A minibinder for Arabidopsis glutathione S-transferase U11

The target is the N-terminal GST domain of glutathione S-transferase U11 from Arabidopsis thaliana. The site is a largely helical surface, bordered by loops, that mixes nonpolar side chains with polar and charged ones.

Target sequence: EYVKLLGAWPSPFVLRTRIALNLKNVAYEYLEEEDTLSSESVLNYNPVHKQIPILIHGNKPIRESLNIVMYVDETWLSGP

Starting binder, 78 residues: SPMDKIFEKHSQALVSAVSSMKGPLSSRQRKILIRTFVQHMKKFGFSRKKIFKGLIKLKKENSQLRISEKEFDKIFNQ

In the starting design, the binder's first helix lies against target Pro10, Ser11, Pro12, Leu15 and Ile19. Its second helix runs from target Leu23 and Asn22 across to target Trp9. All structures and outcomes here are computed, not measured, and real binding may differ. Target residues are always identified as such, and all others belong to the binder.

1. Phe44, in the second helix, rests against target Trp9 and Pro10, so what does Phe44→Gln do? The variant ranks far lower than the start, which remains the running best. No reliable bound arrangement emerges. A flexible polar amide is probably a poor substitute for a flat nonpolar ring against tryptophan and proline.

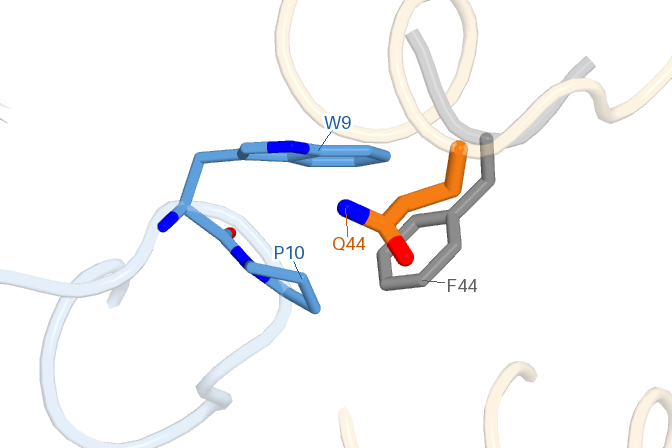
Phe44→Gln overlaid on the earlier pose, with the old side chain in gray, the new in orange, and target Trp9 and Pro10 in blue. These views use one predicted model apiece and draw its polar contacts as dashes; the description keeps to bonds found in a majority of the models.

2. In the same helix, Ile32 contacts target Asn22 and Leu23, while His40 touches target Leu15 and hydrogen-bonds to the backbone of target Trp9. How does Ile32→Ser + His40→Asn fare? It outperforms the start in silico and becomes the running best. Ser32 only grazes target Asn22, but Asn40 keeps both of the histidine's interactions. Elsewhere, Ala13 meets target Arg16, Gln29 bonds to the backbone of target Leu23, and Leu33 leaves target Ile19. The compact amide may let the helices settle differently, although neither mutation can be credited alone.

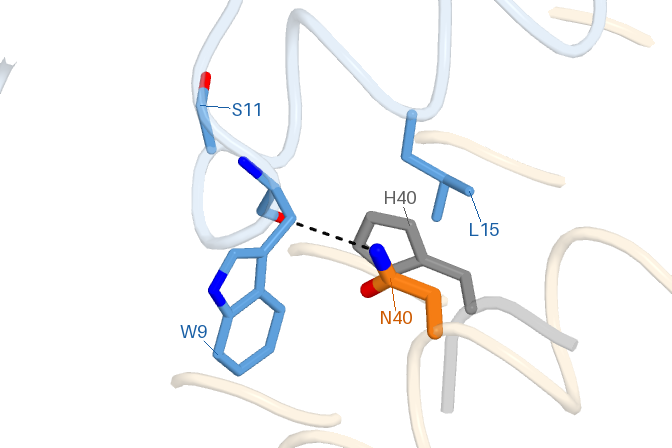
His40→Asn beside target Trp9, Ser11 and Leu15.

3. Ser20, in the first helix, just brushes target Asp73, and Phe44 still covers target Trp9 and Pro10. What follows from Ser20→Arg + Phe44→Asn? This variant is expected to be a much weaker binder than the running best, and it cannot be placed on the target with confidence. Trading the ring for an amide could be enough, as in variant 1, so the arginine's effect is unknown.

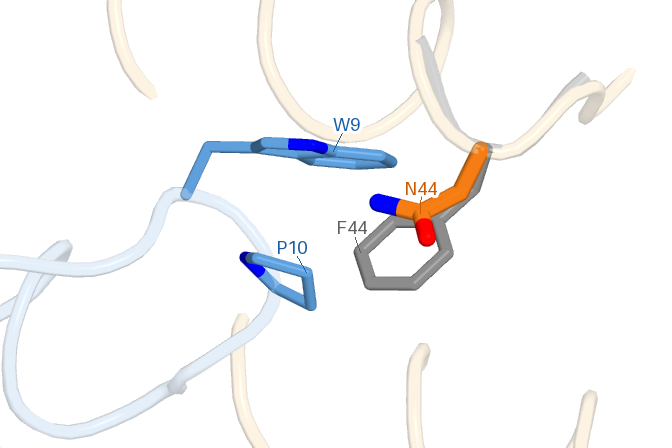
Phe44→Asn overlaid on the earlier pose, with target Trp9 and Pro10.

4. His10, in the first helix, hydrogen-bonds to the backbone of target Pro10 and nestles among target Ser11, Pro12 and Leu15. What about His10→Asn + Phe44→Tyr, which also alters the ring on target Trp9 and Pro10? The pair is predicted to be severely damaging, leaving the binding mode uncertain. Asparagine may fill the histidine's space poorly, or the tyrosine hydroxyl may not fit, and the two effects cannot be separated.

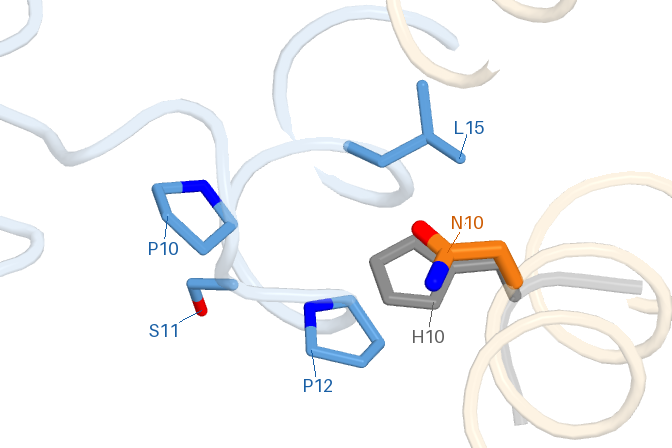
His10→Asn among target Pro10, Ser11, Pro12 and Leu15.

5. One turn beyond His10 and its bond to target Pro10, Ala13 sits against target Pro12 and Arg16. Where does His10→Tyr + Ala13→Phe rank? It ranks far lower than the running best, with no dependable pose to inspect. Both side chains grow, so crowding around target Pro12 is a plausible cause.

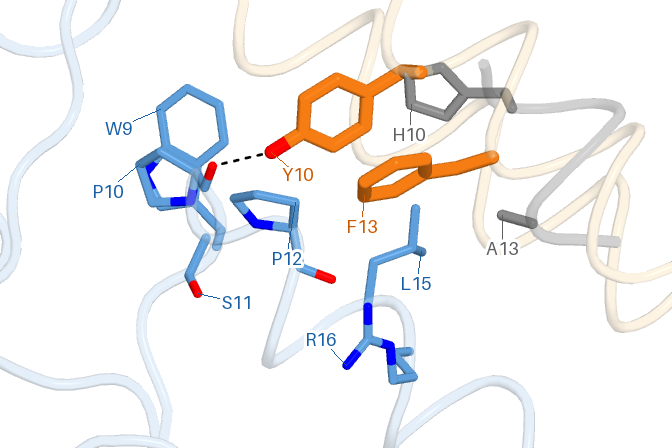
His10→Tyr + Ala13→Phe with target Trp9, Pro10, Ser11, Pro12, Leu15 and Arg16.

6. Ser16, in the first helix, lies against target Arg16, and Phe37, in the second, lightly touches target Leu15. What comes of Ser16→Asp + Phe37→Asp? The variant is far inferior to the running best by the score. Asp16 forms a salt bridge with target Arg16, while Ala13 loses that residue and Asp37 still skims target Leu15. The cost of putting a charge in nonpolar surroundings at position 37 may outweigh anything the salt bridge offers.

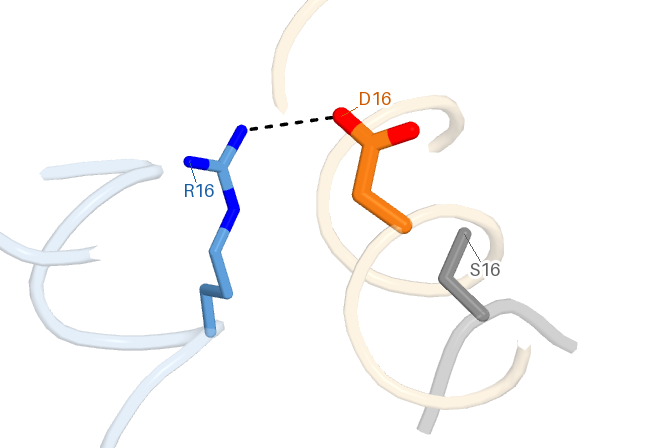
Ser16→Asp next to target Arg16.

7. Thr36, in the second helix, leans on target Ile19. Does removing one methyl group, through Thr36→Ser, matter? The variant underperforms the running best in silico. Ser36 makes only glancing contact with target Leu15, Ile19 and Asn22, and Asn40 loses its packing against target Leu15. The methyl probably helps fill the space over this nonpolar patch.

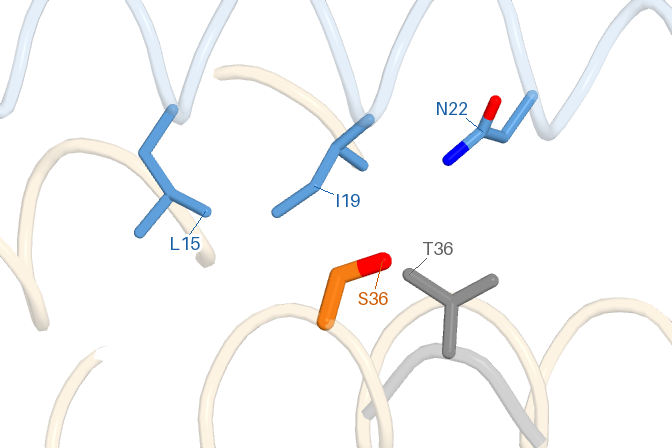
Thr36→Ser with target Leu15, Ile19 and Asn22.

8. Ser20 scarcely reaches target Asp73, so how does Ser20→Leu compare? It is predicted to be advantageous, and Leu20 joins Ser32 and Asn40 in the running best. The leucine settles against target Leu66 and Val69, while Gln29 moves its hydrogen bond from the backbone of target Leu23 to that of target Gly79. The gain likely comes from burying nonpolar surface that serine cannot cover.

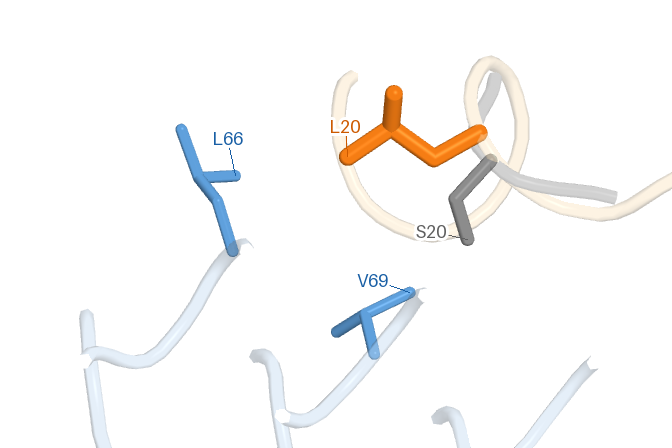
Ser20→Leu with target Leu66 and Val69, the earlier binder overlaid on the variant's pose.

9. Leu25, in the loop between the first two helices, contacts target Leu23, while Phe37 remains at the edge of target Leu15. What is the effect of Leu25→Met + Phe37→Gly? The variant ranks far lower than the running best. Met25 hardly meets target Leu23, and Gly37 has no lasting target contact. His10 loses target Ser11, Leu33 regains target Ile19, and the bond from Gln29 returns to target Leu23. Glycine tends to destabilize helices, and Phe37 may support the binder's own fold, which would also fit variant 6. Looser packing by the methionine could contribute too.

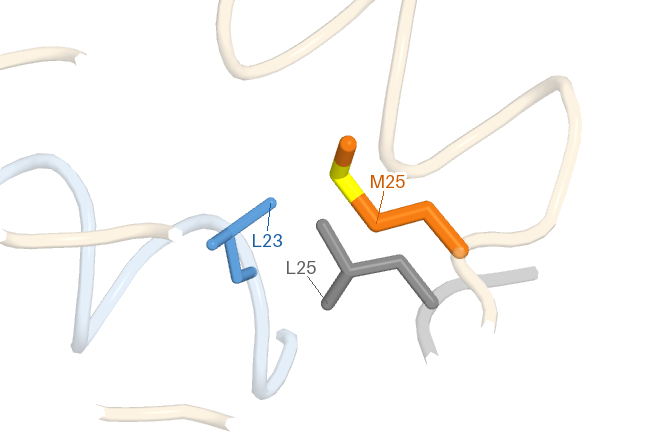
Leu25→Met beside target Leu23.

10. Gln29, in the second helix, touches target Leu23 and bonds to the backbone of target Gly79, and Ser32 now bonds to the backbone of target Asn22. What happens with Gln29→Val + Ser32→His? The result is expected to be a much weaker binder than the running best. Val29 keeps contact with target Leu23, His32 rests on target Asn22, and Leu33 picks up target Ile19, but both hydrogen bonds disappear. Packing alone apparently does not make up for them.

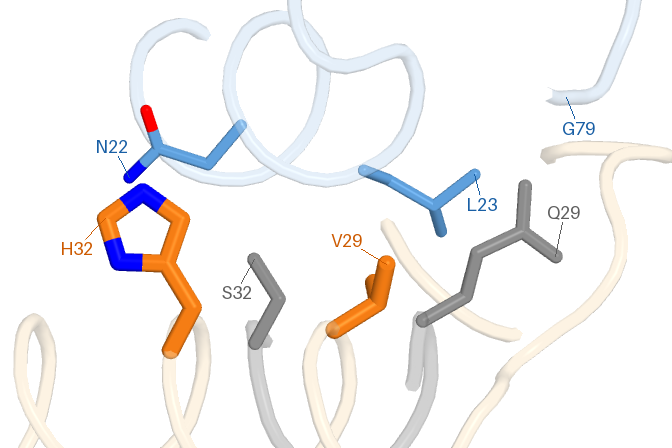
Gln29→Val + Ser32→His with target Asn22, Leu23 and Gly79.

11. His10 bonds to the backbone of target Pro10, and Ser16 now bonds to target Arg16. How do the aromatic replacements His10→Phe + Ser16→Trp perform? They underperform the running best in silico by a wide margin. Phe10 keeps the histidine's neighbors, and Trp16 spreads over target Arg16, Leu66 and Val69, but neither retains its hydrogen bond. Lys9 also leaves target Pro12, and the bond from Gln29 switches from target Gly79 to target Leu23. The lost polar interactions may be worth more than the added nonpolar contact.

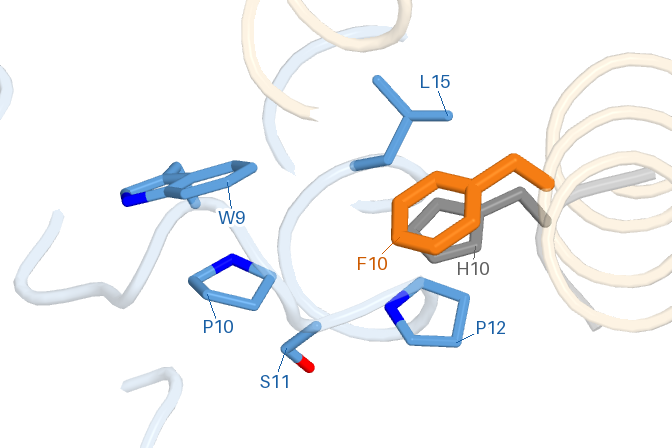
His10→Phe among target Trp9, Pro10, Ser11, Pro12 and Leu15.

12. With His10 bonded to target Pro10, and Leu33 of the second helix against target Leu23, what should we expect of His10→Asn + Leu33→Ala? By the score it is far inferior to the running best, and no convincing complex is predicted. The asparagine shared with variant 4 casts suspicion on position 10, though this pair alone cannot clear the alanine.

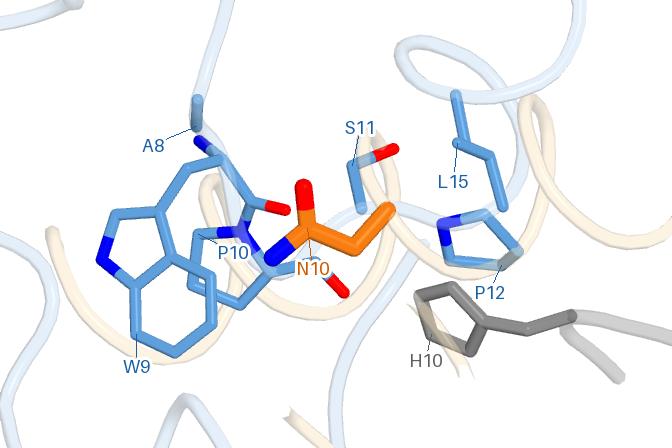
His10→Asn overlaid on the earlier pose, with target Ala8 through Pro12 and target Leu15.

13. Ser32 bonds to the backbone of target Asn22, and Leu33 adjoins target Leu23. Where does Ser32→Ile + Leu33→Ala land? It ranks higher and becomes the running best, keeping Leu20 and Asn40. The restored Ile32 gives up the bond but covers target Asn22 and Leu23, while Ala33 only skirts target Ile19 and Leu23. Gln29 now bonds to the backbones of both target Leu23 and target Gly79. Shifting bulk from position 33 to 32 may seat the helix better. Since Ala33 is accommodated here, losing His10 looks the likelier problem in variant 12.

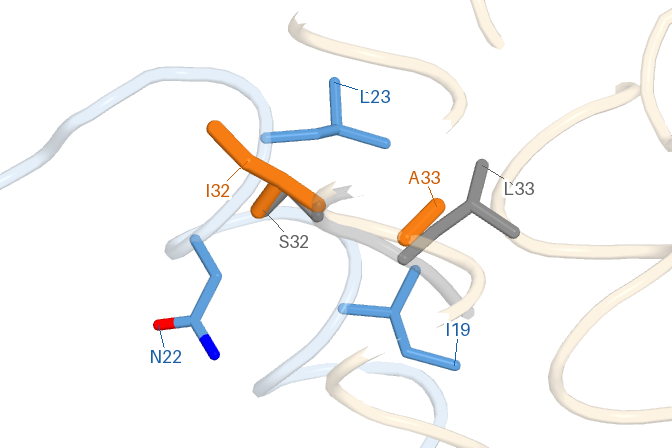
Ser32→Ile + Leu33→Ala with target Ile19, Asn22 and Leu23.

14. Pro24, in the connecting loop, has no persistent contact with the target. Does Pro24→Arg change anything? It is predicted to be tolerated, ranking about level with the running best, and is not carried forward. Arg24 finds no steady partner either, and Leu25 slips off target Leu23. The side chain at position 24 probably contributes little to the interface.

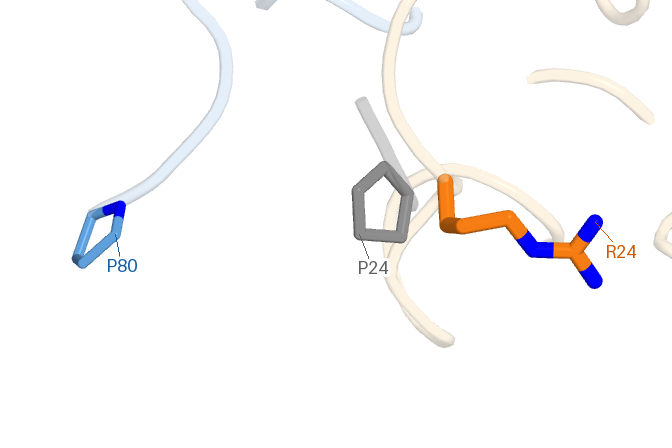
Pro24→Arg with target Pro80.

15. Gln29 lies on target Leu23 and bonds to the backbones of target Leu23 and Gly79. What does Gln29→Arg bring? It is predicted to be highly damaging relative to the running best, and the binder's placement becomes uncertain. Arginine can donate hydrogen bonds too, but its length and charge probably do not suit a space that fits a neutral amide.

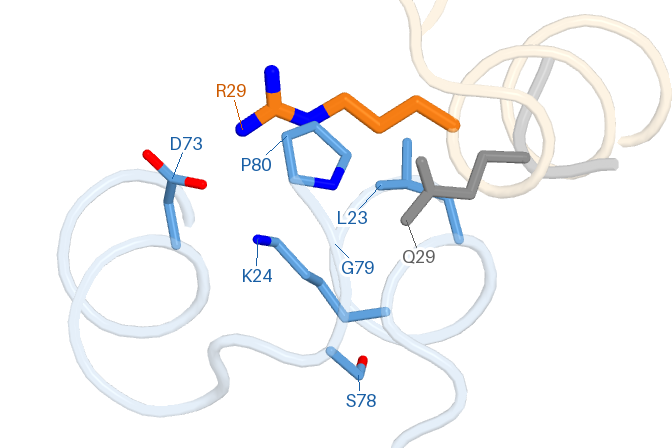
Gln29→Arg overlaid on the earlier pose, with target Leu23, Lys24, Asp73, Ser78, Gly79 and Pro80.

16. Ala13 is tucked against target Pro12 and Arg16, and Ala33 makes faint contact with target Ile19 and Leu23. How does Ala13→Trp + Ala33→Phe turn out? It ranks far lower than the running best and yields no trustworthy pose. The large rings may hold the helices away from the target, which for position 13 would agree with variant 5.

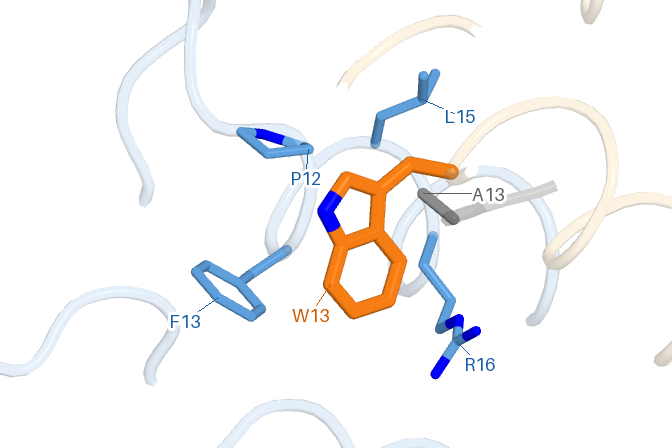
Ala13→Trp with target Pro12, Phe13, Leu15 and Arg16.

The best design overall is variant 13, which differs from the start by Ser20→Leu + Leu33→Ala + His40→Asn. It ranks far higher than the start, and its interface is predicted with confidence.

Final sequence: SPMDKIFEKHSQALVSAVSLMKGPLSSRQRKIAIRTFVQNMKKFGFSRKKIFKGLIKLKKENSQLRISEKEFDKIFNQ

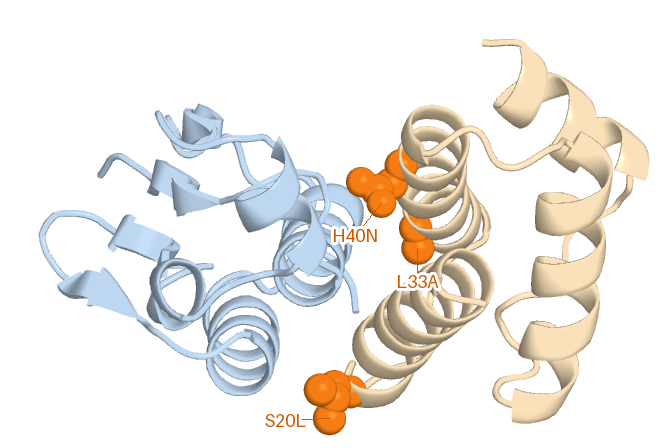
The whole final complex, with the target in pale blue, the binder in pale orange, and side chains that differ from the start as orange spheres.

What, then, does this target want from a binder? The predictions favor nonpolar packing with hydrogen bonds to the target's backbone at both ends of the site. Single mutations give the clearest evidence, supporting the ring of Phe44 on target Trp9 and Pro10, the branched Thr36 over target Ile19, the nonpolar Leu20 toward target Val69, and the neutral amide of Gln29 between target Leu23 and Gly79.

Paired mutations suggest the rest less firmly. They favor His10, which combines packing with a bond to target Pro10, and Asn40, which bonds to target Trp9. They also favor a small residue at position 13, Ile32 together with Ala33, and keeping Phe37 despite its slight target contact. In the final model, Leu14 and Ala17 add cover over target Ile19, Met21 and Leu25 meet target Leu23, and Lys22 forms a salt bridge with target Glu74, though none of these is tested alone.

The predictions disfavor amides at position 44, arginine at 29, large rings at 13, and aspartate or glycine at 37. They also caution against judging a mutation by one new contact, because a variant that gains a salt bridge or broader packing can still rank far lower.